The target is a type II toxin-antitoxin system RelE/ParE family toxin from Bacillota.

Target sequence: MKYDIILSEEAHSDVDSVLHYIVNVLKNPTAAKNLLDKIEKVYTDIANNPFMYAYCNNSRLQNDEYRKVVINHYVLIYRVDEAKNTVFVVRLFYGRQNYIALI

Starting nanobody, numbered sequentially like the target: QVQLVESGGGLVQAGGSLRLSCTASGYRFWLYIMAWYRQAPGKERELVAAIDILGETKYADSVKGRFTISRDNTKNTVSLQMDSLKPEDTAVYYCNAKLWLGSVSNGREFWGQGTQVTVSS

Modelled complex:
Amino acid sequence: MKYDIILSEEAHSDVDSVLHYIVNVLKNPTAAKNLLDKIEKVYTDIANNPFMYAYCNNSRLQNDEYRKVVINHYVLIYRVDEAKNTVFVVRLFYGRQNYIALI
Amino acid sequence: QVQLVESGGGLVQAGGSLRLSCTASGYRFWLYIMAWYRQAPGKERELVAAIDILGETKYADSVKGRFTISRDNTKNTVSLQMDSLKPEDTAVYYCNAKLWLGSVSNGREFWGQGTQVTVSS
């Protein structure tokens, strides 16, 4: 059964900010489109198999069942709510950030 | 916030032309798939034309060859040039913006208020 993909308010803002930076600062709308497509494919993949990606390595995040996906230089953080048949996308971080402290 | 404002609707004789415009406000306009939908009395809202961030277009079969969608990211506008208008094109036309194509259940989607197009016989 396909899971619903729900973005947190912060995740909506994270995606918008990353894409805004690529288009407006880097002047590269093709790269922004390619990233959008990769993220949308990840959404489709985890909707069909939410457990396919590993837990975060940090013990606190692992105990809270956060999982991570690497997309280019970005890290998507999500968790699964089986009772609600929902994947909750928490954040999208640039991969060099200390995202453990930001969650 | 993305806000969409349509203009250019009105009354026109069959065979005539109109140009609809939709002006978007917000820093993220160029990231969105922009579209025109229409709804005639007693009918469901239907897609008329769409254009993505790279300028690739799609059209409903009923309007191909007569309507042209375009976008200008420097002016934050999307336009619909409507030529060879027919009475069956009479409808309220809505501007639409969305980021995701159905992969996200709570995806952000924005609609204009609509502009009336009336094509007389």

All structures and outcomes here are computed, and none has been checked by experiment.

Q: True or false: the S103L/R108S variant is predicted to outperform the starting nanobody.

A: False, it would underperform by a wide margin. In the binder's CDR3 loop, S103 hydrogen bonds to target E40, while R108 forms salt bridges with target E9 and D16. Leucine rests against target Y43 and T44 but has no hydroxyl for E40, and S108 makes no lasting contact. Binder S105 also loses its bond to target D4. The lost polar contacts probably explain the drop, and both swaps are discarded.

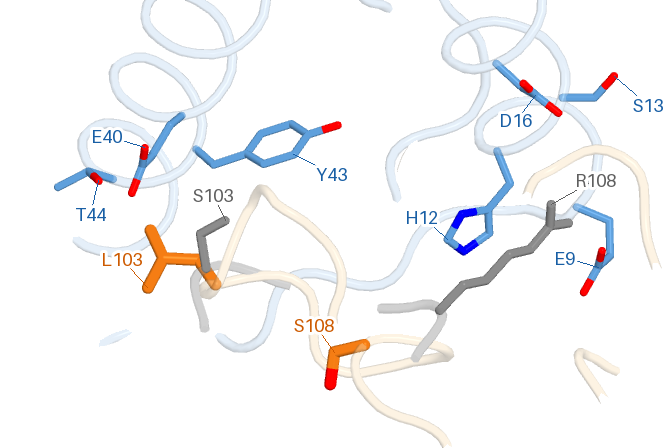
S103L/R108S near target E9, D16, E40 and Y43, with old side chains in gray, new ones in orange and target residues in blue. Here and below, any dashes link polar atoms that lie close in one sampled model; the description keeps to bonds found in a majority of the models.

Q: Is W30G/L54I likely to be harmful to binding?

A: No, it is predicted to help. Glycine gives up the contacts that CDR1's W30 made with target H20, V23 and N24, but neighboring L31 now reaches H20 and V23. In CDR2, I54 keeps target K33 and adds P29, and binder D52 gains a salt bridge to K33. Removing the bulky ring may let the loops settle differently, though either swap could be responsible. This becomes the best design so far.

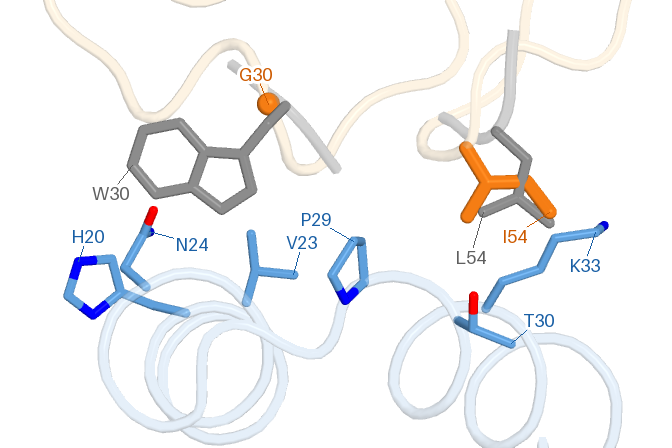
W30G/L54I with target H20, V23, P29 and K33.

Q: Does I53N/S103G make this nanobody a weaker binder in the prediction?

A: Yes, much weaker, with no reliable placement on the target. CDR2's I53 had offered a nonpolar surface to target A32 and K33, which polar asparagine would match poorly. Glycine at 103 removes the side chain that met target E40 and Y43. Either loss could matter.

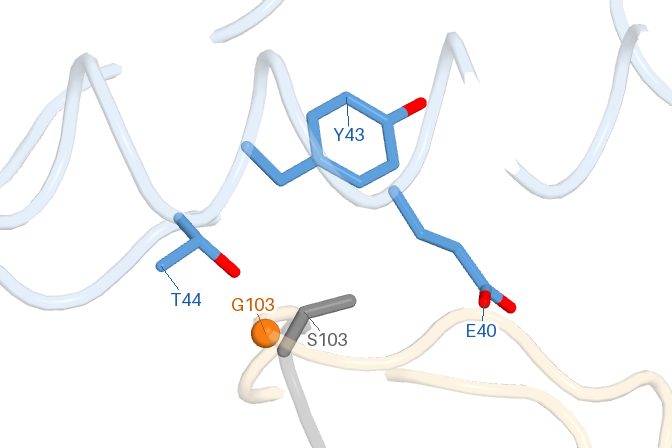
S103G with target E40, Y43 and T44.

Q: Quick one: does V104Y improve predicted binding?

A: No, it is expected to bind far worse, and the complex no longer takes a dependable shape. Binder V104 sits against L7 on the target's strand and Y43 on a helix. As this is a lone swap, tyrosine is responsible, probably because its ring is too large for that spot.

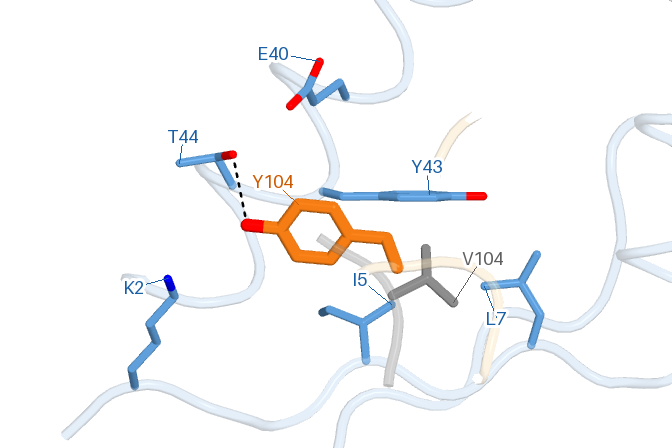
V104Y with target I5, L7, E40 and Y43.

Q: True or false: L99M/V104P is predicted to outperform the best design so far.

A: True, it would outperform it. In CDR3, M99 touches target L19 and L36 just as leucine did, while P104 keeps target L7 and Y43 and adds I5. Binder S103 shifts from target E40 toward I5, and the backbone of binder G102 bonds to E40 in its place. Compact, rigid proline may hold the loop in a useful shape, though methionine could contribute too. Both swaps carry forward.

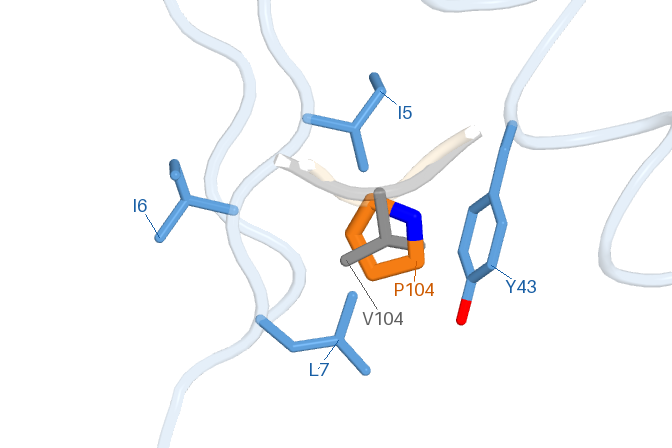
V104P with target I5, L7 and Y43.

Q: Is S105V/G107D likely to hurt binding?

A: Yes, the predicted harm is large. Binder S105 pairs with the backbone of target I5 and hydrogen bonds to D4. Valine keeps the pairing and lies along target D4, I5 and I6, but lacks the hydroxyl. G107 only grazed target H12, and aspartate finds no stable partner. Binder N106 also loses a bond to H12, so the extra nonpolar contact seems a poor trade for hydrogen bonds.

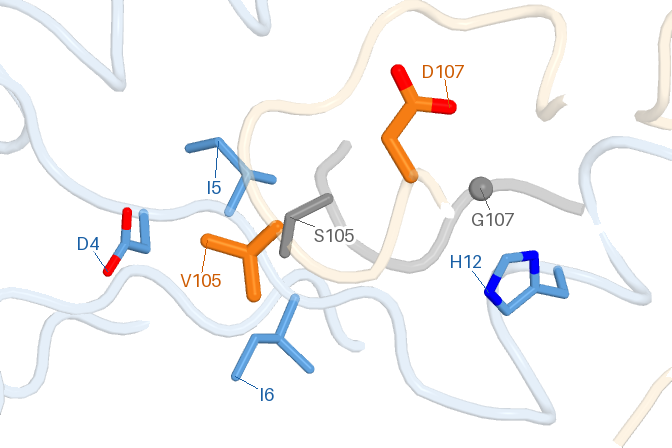
S105V/G107D with target D4, I5, I6 and H12.

Q: Does M99L/P104I weaken predicted binding?

A: Yes, it is modelled as weaker. Both new residues meet the same target partners as before: L19 and L36 for position 99, and I5, L7 and Y43 for 104. However, the link to target E40 passes from binder G102 back to S103, which leaves target I5. This reversal fits the idea that proline shapes the loop, without separating it from methionine.

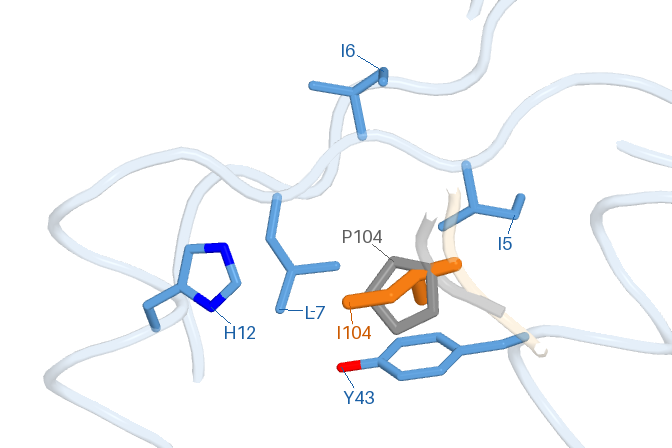
P104I with target I5, L7 and Y43.

Q: Does I53Y/I54T make the nanobody bind better in the prediction?

A: No, it is computed to bind far worse. Y53 trades target A32 for L36, and the smaller, more polar T54 loses target P29. Both still touch target K33, but binder D52 no longer nestles against it. The isoleucine pair seems a better fit for this largely nonpolar stretch of helix.

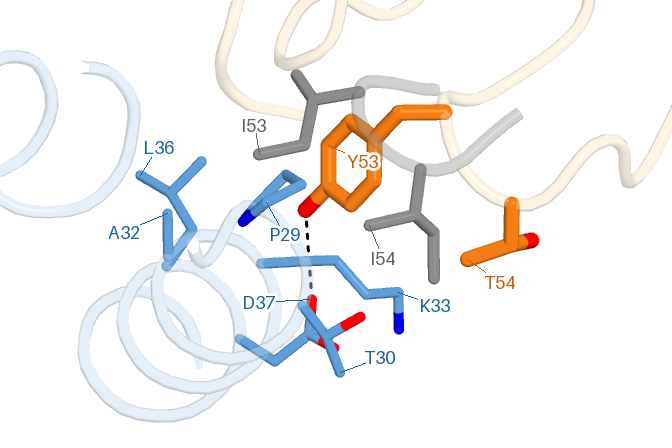
I53Y/I54T with target P29, A32, K33 and L36.

Q: True or false: M99L/N106G is predicted to beat the best design so far.

A: False, it would fall far behind. Binder N106 lies against target I6 and hydrogen bonds to H12 and the backbone of L7. Glycine replaces all this with a backbone bond to target I5. L99 only brushes its partners, binder W100 loses target V15, and binder L101 loses its bond to target E40. Removing the asparagine may unseat much of CDR3, although M99L could share the blame.

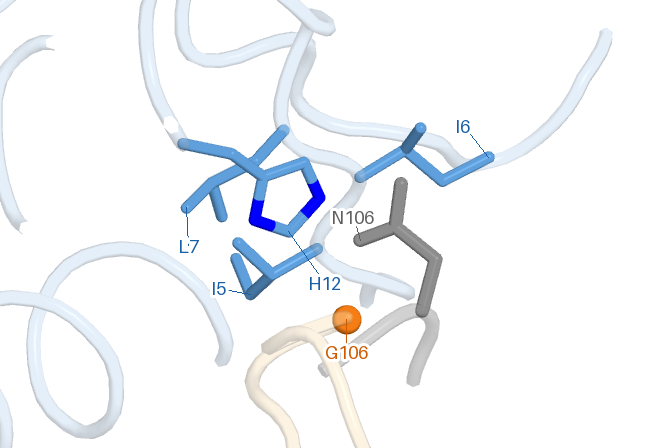
N106G with target I5, I6, L7 and H12.

Q: Is Y27F likely to be harmful to binding?

A: No, the prediction is that it helps. This CDR1 position lay against target H20 in the starting design, but by now neither tyrosine nor phenylalanine holds a consistent contact. The interface contacts therefore don't explain the gain from removing the hydroxyl. F27 joins the best design so far.

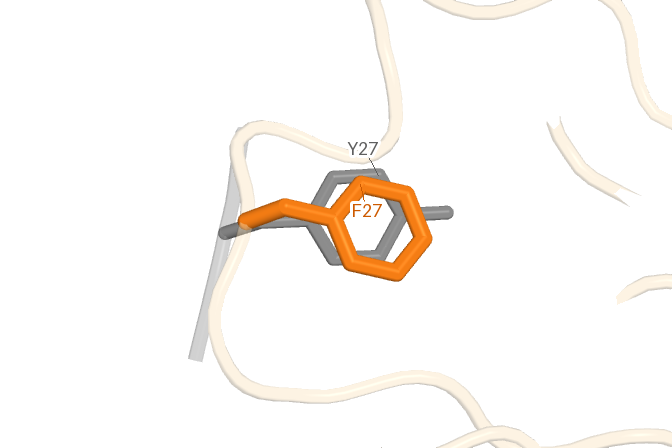
Y27F, with no target residue close enough to be drawn.

Q: Is L101Y/P104F predicted to make a weaker binder?

A: Yes, far weaker. Position 101 bonds to target E40 through its backbone, and tyrosine preserves that. F104 keeps target I5 and Y43 but trades L7 for E40, while binder S103 loses I5 and Y43. Given the V104Y result, the aromatic ring at 104 is the likelier cause.

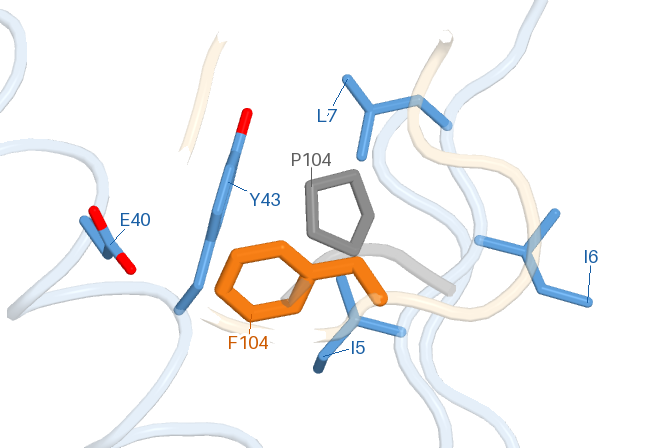
P104F with target I5, L7, E40 and Y43.

Q: Does N106M raise predicted binding?

A: No, it is expected to drop sharply. Methionine cannot reproduce the amide's hydrogen bonds and ends up against target I5 and Y43, away from L7 and H12. Binder W100 loses target V15, and binder L101 loses E40. This single swap shows how much the asparagine matters, probably as a polar anchor that positions the loop.

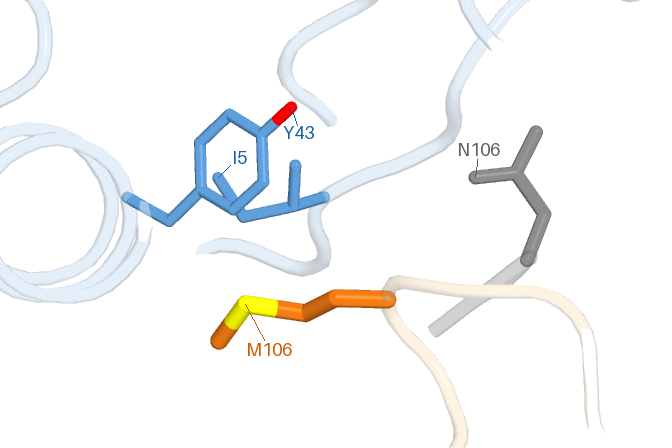
N106M with target I5 and Y43, the old binder laid onto the new pose.

Q: True or false: M99L/N106G, now with F27 present, is predicted to outperform the best design so far.

A: False, it would again do far worse. G106 bonds to the backbone of target I5, giving up L7 and H12, and L99 only skims target V15, L19 and L36. This time binder W100 gains a hydrogen bond to the backbone of target L36, but neither that nor F27 makes up for the losses.

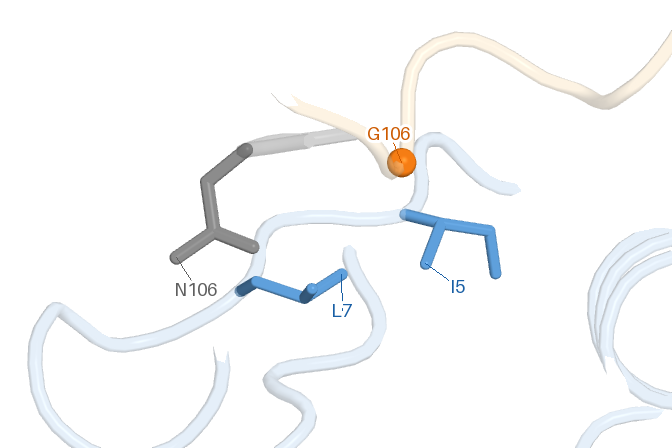
N106G with target I5 and L7, the old binder laid onto the new pose.

Q: Is S105F/N106S likely to damage binding?

A: Yes, severely, according to the prediction. F105 touches target I5 but loses both the backbone pairing and the bond to D4. The shorter S106 touches target L7 without asparagine's hydrogen bonds. Binder L101 and G102 also let go of target E40, suggesting that the loop's hold on the helix depends on its hold on the strand.

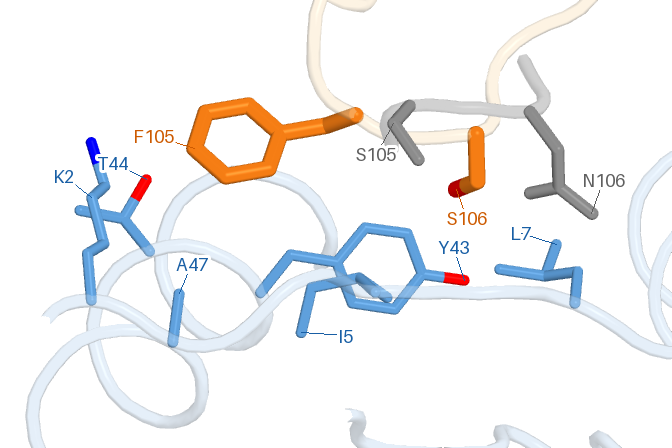
S105F/N106S with target I5, L7 and Y43, the old binder laid onto the new pose.

Q: Does R28K/E109D make this a weaker binder in the prediction?

A: Yes, it comes out weaker, even though both swaps conserve charge. CDR1's R28 forms a salt bridge with target D16 and leans on H20, whereas lysine keeps only H20. Arginine's longer reach may be needed. Position 109 has no regular target partner either way, but binder N106 loses a bond to target H12, so E109D could be acting indirectly.

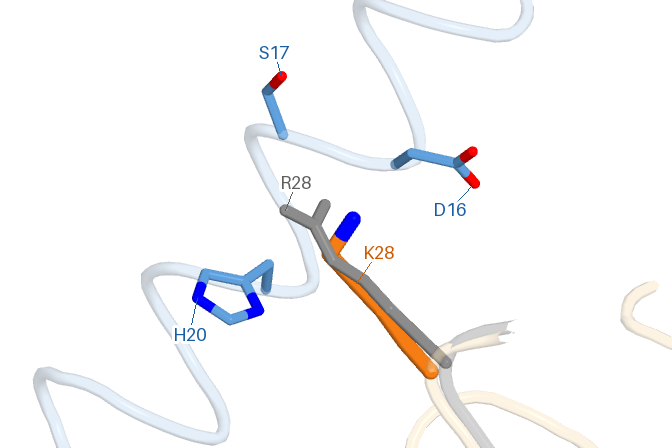
R28K with target D16, S17 and H20.

Q: Does L31R/N106H improve predicted binding?

A: No, it is modelled as far worse, with no trustworthy binding position. Binder L31 covers target L19, H20 and V23, a mostly nonpolar patch that would probably resist a charged arginine. Histidine at 106 can hydrogen bond, but with a different size and geometry from asparagine. Either swap might be enough.

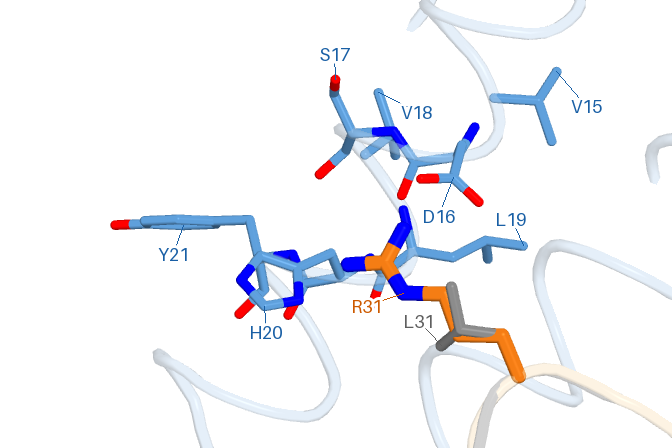
L31R with target D16, L19 and H20, the variant laid onto the earlier design's pose.

Q: True or false: G102E/G107V is predicted to outperform the best design so far.

A: False, it would do far worse, and its placement is too uncertain to read contacts from. Binder G102 had bonded to target E40 through its backbone, and G107 sat just within reach of target H12. Glutamate could repel E40, and both swaps may restrict backbone bends that glycine allows.

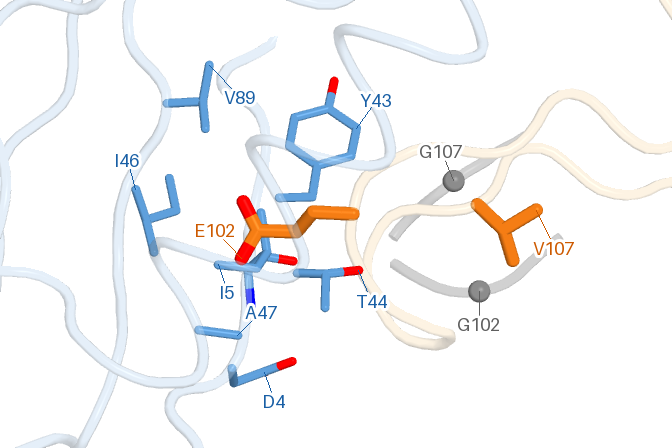
G102E/G107V with target D4, I5, Y43 and T44, the variant laid onto the earlier design's pose.

Q: Is L101H likely to be harmful to binding?

A: No, it is predicted to be about neutral. Histidine keeps the backbone bond to target E40 and adds a side-chain bond to it. Binder S103 gains a backbone bond to E40 too, but loses target I5. The gains and the loss may cancel out, and L101 stays.

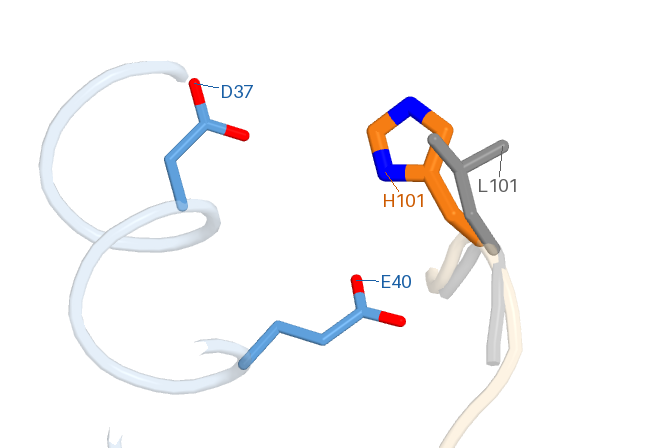
L101H with target D37 and E40.

The best design overall carries Y27F/W30G/L54I/L99M/V104P and is predicted to bind far better than the start, with a confidently modelled interface.

Final sequence: QVQLVESGGGLVQAGGSLRLSCTASGFRFGLYIMAWYRQAPGKERELVAAIDIIGETKYADSVKGRFTISRDNTKNTVSLQMDSLKPEDTAVYYCNAKMWLGSPSNGREFWGQGTQVTVSS

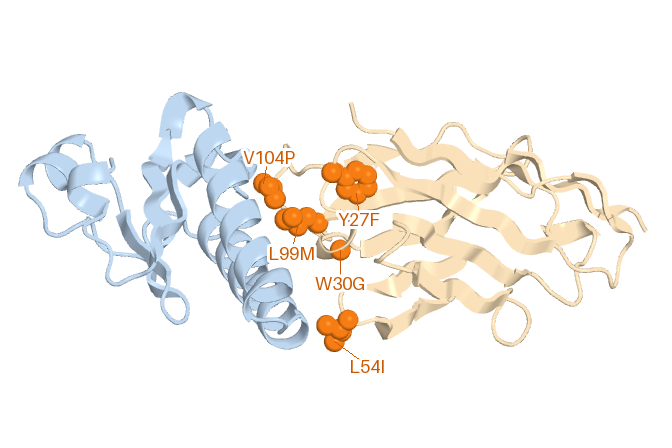
The final complex, with the target in pale blue, the binder in pale orange and side chains that differ from the start as orange spheres.

For this target, the predictions favor a CDR3 that grips the strand with hydrogen bonds and the helices with nonpolar side chains. Binder N106 is the clearest anchor, bonding to target L7 and H12, and every variant that replaced it fared far worse. Beside it, S105 supplies a hydroxyl for target D4 and pairs with the backbone of I5. Position 104 suits a compact residue against target I5, L7 and Y43, with proline doing best, alongside M99 against target L19 and L36. Binder W100, never swapped, spans target V15, L36, I39, E40 and Y43. The backbones of binder 101 and 102 hold target E40, and 101 accepts leucine or histidine.

In the other loops, the predictions favor binder R28 for target D16, L31 for the patch around target L19 and V23, and D52 with I53 and I54 around target K33. F27 helps without a lasting contact, and a large ring at 30 appears unnecessary.

They argue against aromatic rings at binder 104 and against giving up the hydrogen bonds of 105 and 106. With less certainty, since these swaps came in pairs, they also discourage charged or polar residues at binder 31, 53 and 54, and replacing G102, S103 or G107.